# Editing a minibinder against a DUF4375 protein

The target is a DUF4375 domain-containing protein from Stenotrophomonas.

Target sequence: MQDQRYFAINALINDVYRGGLDAYFQNSAGGYIAEALAGLGEMQQLDVRDIVLAAQQLLFGNEAMEDHHAQRRLQIYRADGYLDDEVETALDALDGRFYALVDDGQLEELLKAYAERHRLYAAF

Starting binder: LTADAQAVSPNRFRGRIAIGDRLHPLRIKRIPAGWAVFVELDDWDLPAEVLSADEDGDVAIIIVRLPDPSGRIARLRVNLRIPPR

Co-folded model of the target and the binder:
């Protein structure tokens, strides 16, 4: 519950910082998007949540996301391995907004406080 | 190995690299920590380890280590032109 939300948001941040929003969706972490979105909503991080939703709409449109990351990759990329130019440009802008919001809004510090408040670390 | 990459957007670049008889998509992104380089292999967009990156004006040279199925370490030099603002 709260531990799944913490994990999902942490994985989201890591994957987007390492490779952008499309990397998140094609990786195993993308399978936890429901938990990530719920956690961002709980933490009142609505601008970040809306960026993730915008990327989901951009990459999948009217298709339901496949559960397995290998199948999601087939939904995202063309047969030649690239995205359409317009999609690349839109993702570039969304990535930039994501980085700015996470850095300026101190999301990583808020996530740490969330984990401490809910005792989500493996202290025993 | 050497590849040229061209910008699609200010922070996103694409290229191709020949490995054996196949051309593989190469996607490069400017990220907060520097550069991310991805090579499509066996239907996966695999991250390549960035060994060095040198930016000089409108050009960048990125040296990466590619995943090597034979266990050998393979290096790729990526030349990219950064578009003007």
């Amino acid at each position: 519950m709260q531990d799944q939300r913490y994990f999902a948001i942490n994985a989201l941040i890591n994957d987007v910082y390492r490779g952008g929003l499309d990397a998140y969706f094609q990786n195993s972490a993308g399978g936890y998007i429901a938990e990530a979105l719920a956690g961002l909503g709980e933490m009142q991080q609505l601008d970040v949540r809306d960026i993730v939703l915008a990327a989901q709409q951009l990459l999948f449109g009217n298709e339901a996301m496949e559960d397995h990351h290998a199948q999601r990759r087939l939904q995202i990329y063309r047969a030649d391995g690239y995205l359409d130019d317009e999609v690349e440009t839109a993702l570039d802008a969304l990535d930039g907004r994501f980085y700015a919001l996470v850095d300026d809004g101190q999301l990583e510090e808020l996530l740490k406080a969330y984990a401490e408040r809910h005792r989500l670390y493996a202290a025993f | 190995l050497t590849a040229d990459a061209q910008a699609v957007s200010p922070n996103r670049f694409r290229g191709r690299i020949a490995i054996g008889d196949r051309l593989h998509p190469l996607r490069i992104k400017r990220i907060p920590a520097g550069w991310a380089v991805f090579v499509e292999l066996d239907d996966w967009d695999l991250p390549a380890e960035v060994l060095s990156a040198d930016e000089d004006g409108d050009v960048a040279i990125i040296i990466v280590r590619l995943p090597d199925p034979s266990g050998r370490i393979a290096r790729l030099r990526v030349n990219l032109r950064i578009p003007p603002r």

All structures and outcomes here are model predictions, and none is an experimental result.

## 1. R14->I + P32->M

Next to the starting design, the R14->I + P32->M variant is predicted to bind far worse. The model cannot place it reliably, so only the old contacts offer clues. Binder R14, on strand 2, lies against target Y82, hydrogen-bonds to the L83 backbone and forms a salt bridge with D85. Isoleucine can supply neither polar interaction. Binder P32, in a loop, rests against target Y17 and Y99.

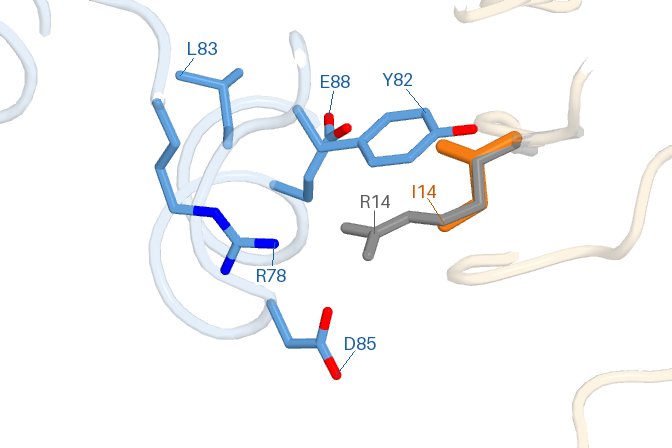
R14->I overlaid on the earlier pose near target Y82, L83 and D85, with the old side chain gray, the new one orange and target residues blue. Here and below, any dashes link polar atoms that lie close in one sampled model; the discussion ignores those that don't recur across predictions.

## 2. P10->S + W44->Q

Model output for P10->S + W44->Q: improved binding. In the binder's first loop, P10 only grazes target D92, whereas S10 makes a backbone hydrogen bond to it. On strand 5, W44 lies against target H69, while the smaller, polar Q44 just brushes R73. Binder R16 also settles against target Y82. Either edit could account for the gain, and both carry forward into the current lead.

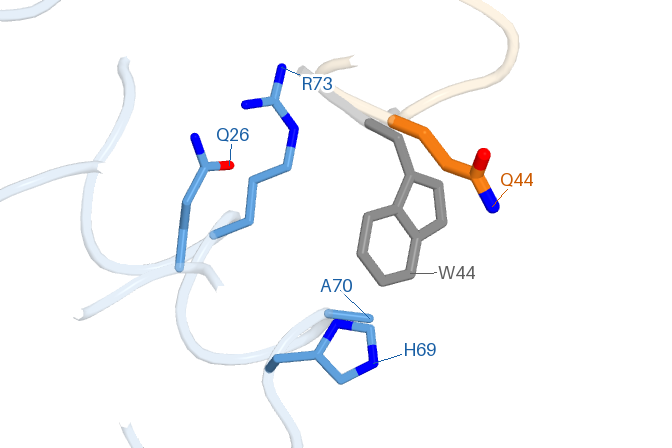
W44->Q with target Q26, H69 and R73.

## 3. I31->D + D45->Y

Swapping in I31->D + D45->Y is expected to leave a much weaker binder, and no dependable pose emerges. In the current lead, binder I31 on strand 3 leans on target R18, and binder D45 hydrogen-bonds to target Q26. Aspartate at 31 gives up nonpolar surface, while tyrosine at 45 puts a bulky ring in a small polar site. Either could be costly.

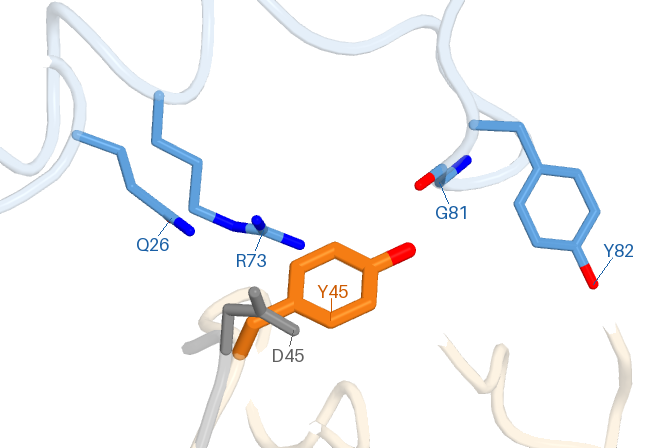
D45->Y overlaid on the earlier pose near target Q26 and R73.

## 4. R27->M + E40->D

Variant R27->M + E40->D, modelled against the target, shows a large loss in affinity. Binder R27, on strand 3, lies against target Y77 and Y82, but methionine keeps only Y82. Binder D40 gains a salt bridge with target R73, where E40 merely skimmed G81. Meanwhile, binder R14, R16 and P25 lose contacts along target G81 to L83. Loosening at this loop may outweigh the new charge pair.

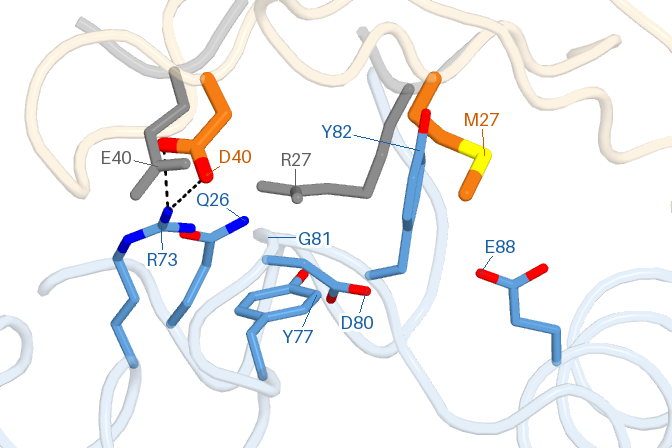
R27->M and E40->D with target R73, Y77, G81 and Y82.

## 5. S10->P + P25->V

With S10->P + P25->V, predicted binding improves. Restoring proline at binder position 10 removes the backbone hydrogen bond to target D92, so that bond appears dispensable. V25 covers target G81 and Y82 as P25 did, and valine may suit strand 3 better because its branched side chain favors an extended backbone. Binder D45 trades its hydrogen bond to target Q26 for a salt bridge with R73. This variant becomes the current lead, carrying V25 and Q44.

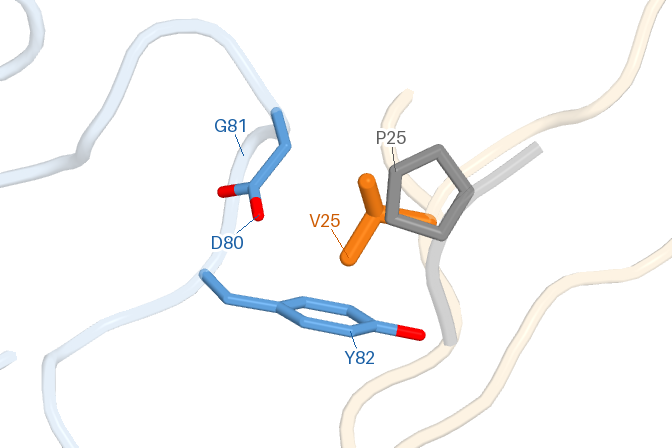
P25->V with target D80, G81 and Y82.

## 6. R14->F + V25->R

Compared with the current lead, R14->F + V25->R is predicted to bind far worse. Binder F14 still touches target Y82 but loses the bond to the L83 backbone and the salt bridges with D85 and E88. Binder R25 keeps target G81 and Y82 and bonds to the D80 backbone, while binder R16 loses its hold on D80 and Y82. Ring contact alone seems a poor substitute for arginine here, though the edits are not separated.

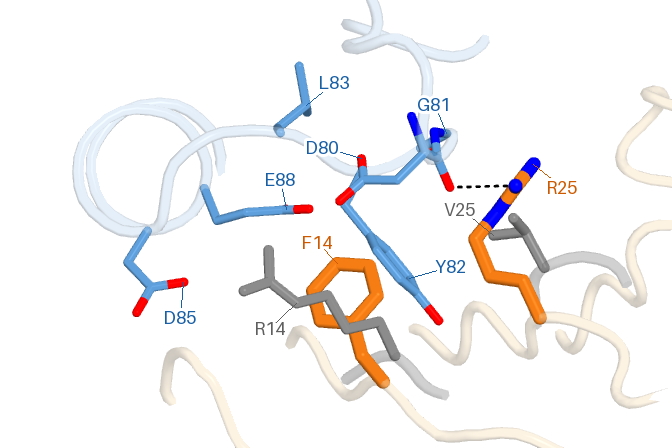
R14->F and V25->R with target D80, Y82, D85 and E88.

## 7. R27->W + K29->R

Model output for R27->W + K29->R: severely impaired binding, without a trustworthy pose. In the current lead, binder R27 rests on target Y77 and bonds to the G81 backbone, despite the like charge of nearby R73. Binder K29 bonds to the backbone of target G19 and pairs with D22. Arginine preserves that positive charge, so shape may be the problem at either position.

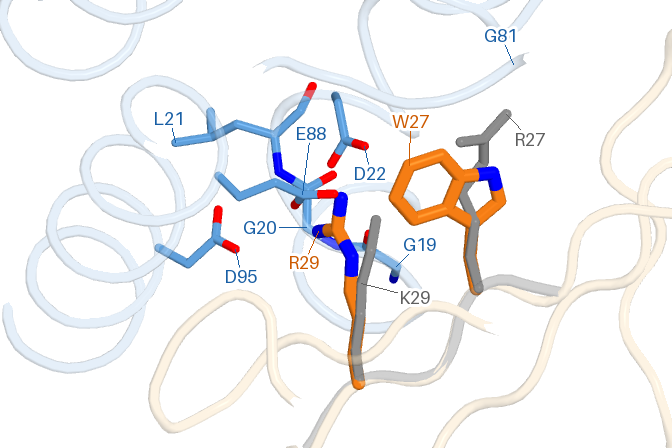
K29->R and R27->W overlaid on the earlier pose near target G19, D22 and G81.

## 8. V8->N + N11->Q

Swapping in V8->N + N11->Q is expected to weaken binding. On strand 1, binder N8 hydrogen-bonds to target D85 and E88, which valine simply lay against. Binder Q11 still touches target D92 but loses the side-chain and backbone hydrogen bonds of N11. Binder R12 shifts its salt bridge from target E88 to D92 and leaves L91. The shorter asparagine at 11 may keep this segment better aligned with the target helix.

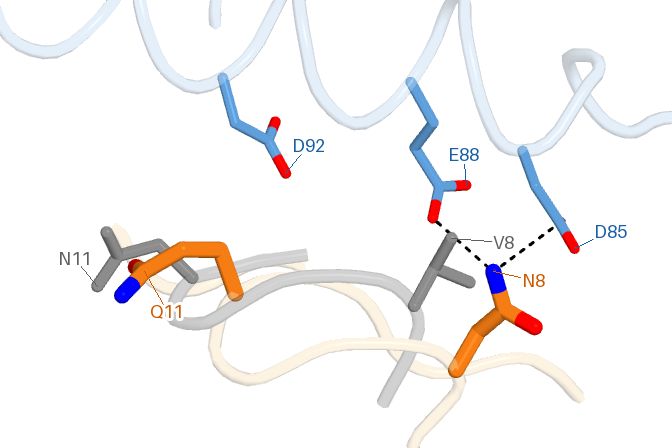
V8->N and N11->Q with target D85, E88 and D92.

## 9. L23->E + Q44->E

Variant L23->E + Q44->E gives a computed loss in affinity. Binder position 23 has no lasting target contact in either form. Binder E44 gains a hydrogen bond to target H69, but binder R14 loses its salt bridge with target E88, and binder D45 leaves target Q26. Added negative charge may be unwelcome against an acidic target, though the direct contacts do not explain the loss.

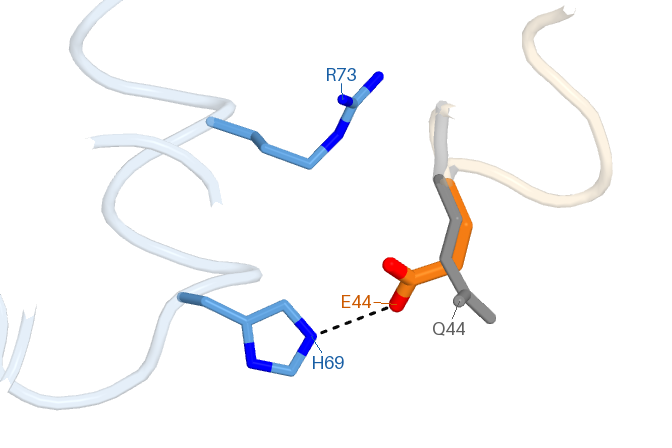
Q44->E with target H69 and R73.

## 10. V25->P + L46->R

With V25->P + L46->R, predicted binding suffers badly. Binder P25 keeps target Y82 but loses G81, and binder R16 and R27 lose their bonds to the same loop's backbone. R27 engages target D22 and Y77 instead. Binder position 46 makes no sustained target contact either way. This fits a preference for valine at 25, but R46 could also disturb the binder's own fold.

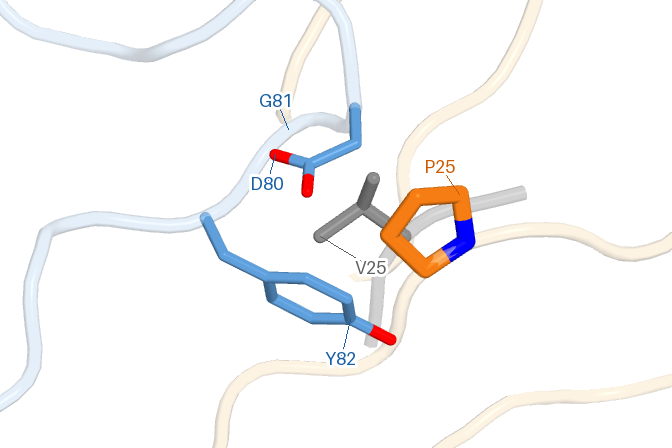
V25->P with target D80, G81 and Y82.

## 11. S9->R + R14->I

Next to the current lead, S9->R + R14->I is predicted to bind far worse, and its placement is uncertain. Binder S9 is a small hydrogen-bond partner for target D92, and arginine may be too large there despite its complementary charge. Isoleucine again removes the charge that binder R14 presents to target D85 and E88.

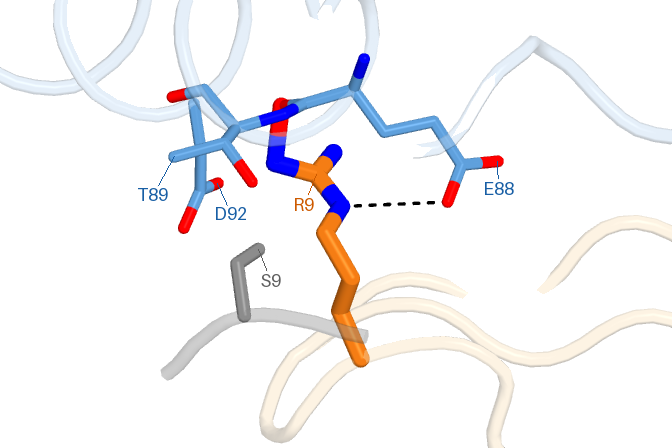
S9->R with target E88, T89 and D92.

## 12. K29->E + I31->V

Model output for K29->E + I31->V: greatly impaired binding. Binder E29 loses the lysine's bond to target G19 and its salt bridge with D22, and places negative charge beside D22 and D95. Binder V31 keeps target R18 and adds Y17 and G19. Charge repulsion is the likelier cause, although binder R27 and D45 also lose contacts, with target G81 and R73 respectively.

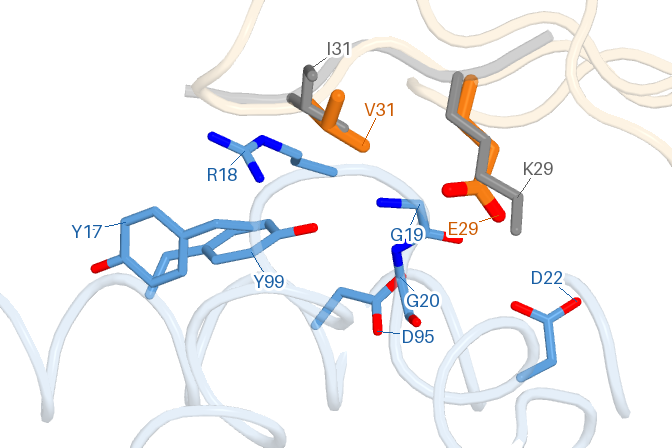
I31->V and K29->E with target R18, G19, D22 and D95.

## 13. S9->E + I31->L

Swapping in S9->E + I31->L is expected to leave a far weaker binder. Binder E9 hydrogen-bonds to target T89 but sets its carboxylate beside D92, the serine's former partner. Binder N11 loses its backbone bond to that same aspartate. Binder L31 retains target R18 and reaches G19 and Y99. Disruption around target D92 is plausible, and with variant 11 it suggests that position 9 prefers a small, neutral residue.

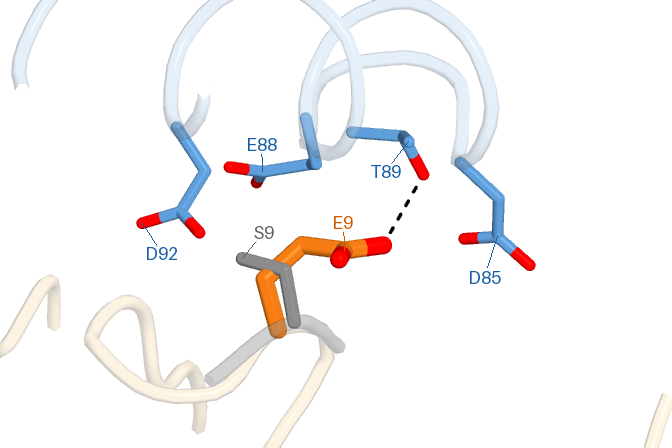
S9->E with target E88, T89 and D92.

## 14. R12->D + D43->E

Variant R12->D + D43->E shows a large predicted loss in affinity and no credible pose. Binder R12, on strand 2, forms salt bridges with target D22, E88 and D95 and lies along L91 and D92. Aspartate would bring a like charge to this acidic cluster. Binder D43 bonds to target R73 through its backbone, which glutamate could also do, so suspicion falls mainly on position 12.

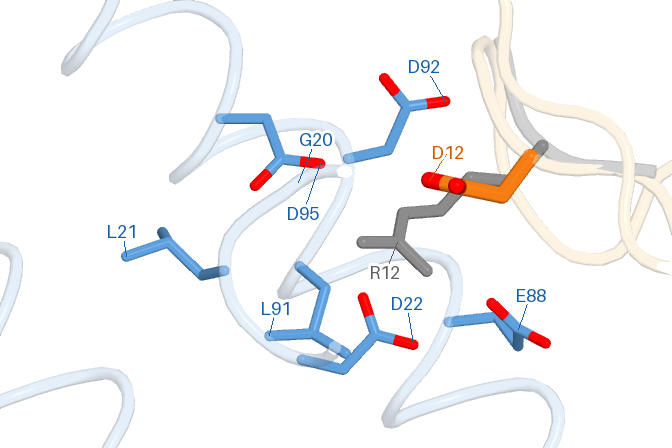
R12->D overlaid on the earlier pose near target D22, E88 and D95.

## 15. L46->Q + R72->E

With L46->Q + R72->E, predicted binding suffers. Neither binder position holds a persistent target contact before or after, and binder D45 regains its hydrogen bond to target Q26. The contacts do not explain this result. A change in the binder's fold or overall charge is possible.

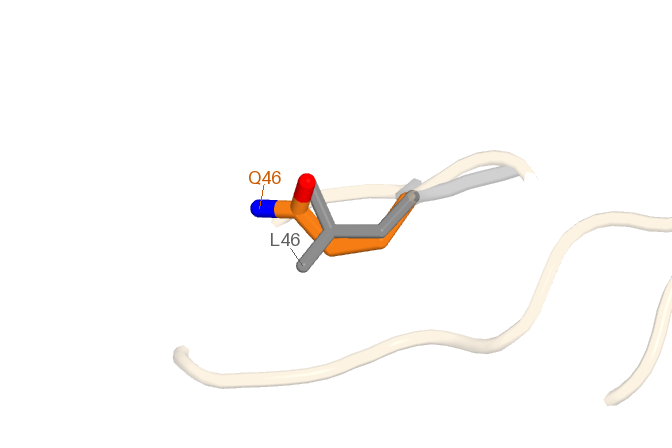
L46->Q, with no target residue near enough to draw.

## 16. R12->K + K29->E

Against the current lead, R12->K + K29->E is predicted to bind far worse, with no reliable pose. Binder K12 stays positive but lacks arginine's broad guanidinium group for bridging target carboxylates. Binder E29 again reverses the charge that faced target D22. Since that edit also accompanies a large loss in variant 12, lysine at position 12 cannot be judged separately.

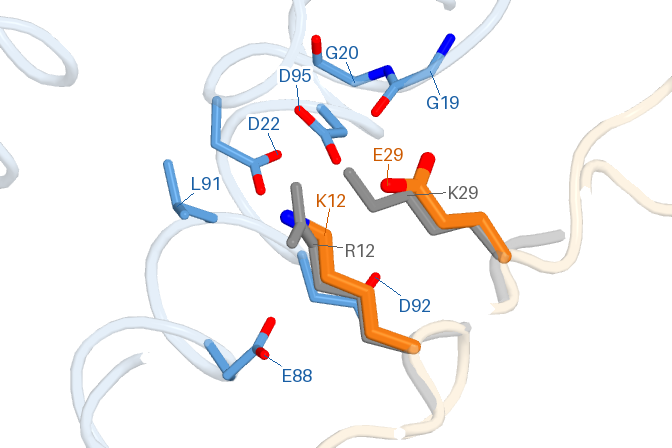
R12->K and K29->E overlaid on the earlier pose near target D22, E88 and D95.

## 17. G15->K + I31->N

Model output for G15->K + I31->N: strongly impaired binding. Binder G15 makes a backbone hydrogen bond to target Y82, whereas K15 hardly reaches it, so a side chain may hinder that close approach. Binder N31 leaves target R18, bonds to the Y17 backbone and touches Y99, while binder P32 loses target Y17. Binder R16 gains a salt bridge with target D80, which apparently does not compensate.

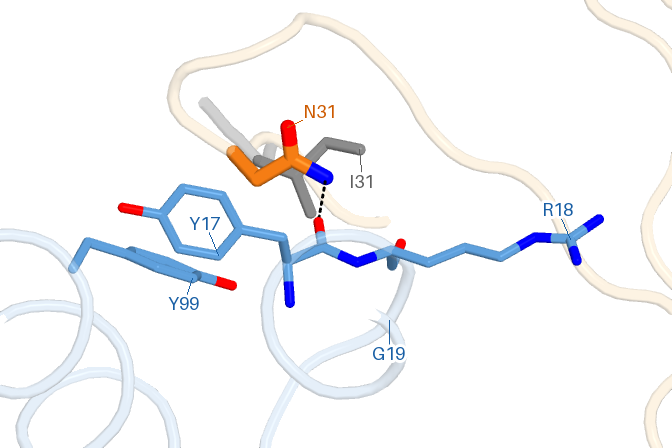
I31->N with target Y17, R18 and Y99.

## The resulting design

The best design overall is variant 5, which differs from the start by P25->V + W44->Q. It is predicted to bind far better than the starting design, and its interface is modelled with confidence.

Final binder: LTADAQAVSPNRFRGRIAIGDRLHVLRIKRIPAGWAVFVELDDQDLPAEVLSADEDGDVAIIIVRLPDPSGRIARLRVNLRIPPR

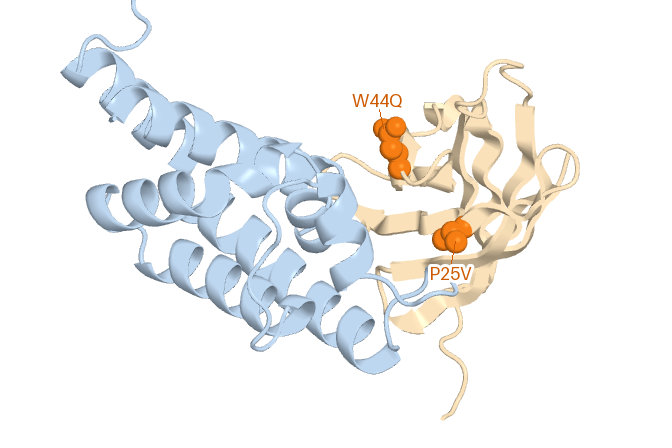
The whole final complex, with the target pale blue, the binder pale orange and side chains that differ from the start as orange spheres.

## What this target wants

Every variant pairs its edits, so preferences at single positions are inferences.

The predictions favor positive side chains facing the target's acidic surface: binder R12 among target D22, E88 and D95, binder R14 at target D85 and E88, and binder K29 at target D22 and the G19 backbone. Around target D92, they favor the short, neutral hydrogen-bond partners S9 and N11 on the binder, with V8 alongside.

The target loop around G81 and Y82 appears to want a close fit, supplied by binder G15, the compact, nonpolar V25, and arginines at 16 and 27 that bond to its backbone. Nonpolar binder I31 and P32 cover target Y17, R18 and Y99. Binder D45 offers a negative charge to target R73, beside a polar Q44 that makes little contact.

The predictions argue against acidic residues at binder positions 9, 12 and 29, hydrophobic replacements for R14 or R27, and long side chains at 9 or 15. They also favor keeping I31, and L46 despite its lack of target contact. A new hydrogen bond or salt bridge is a poor guide by itself, since several variants gain one and still lose predicted affinity.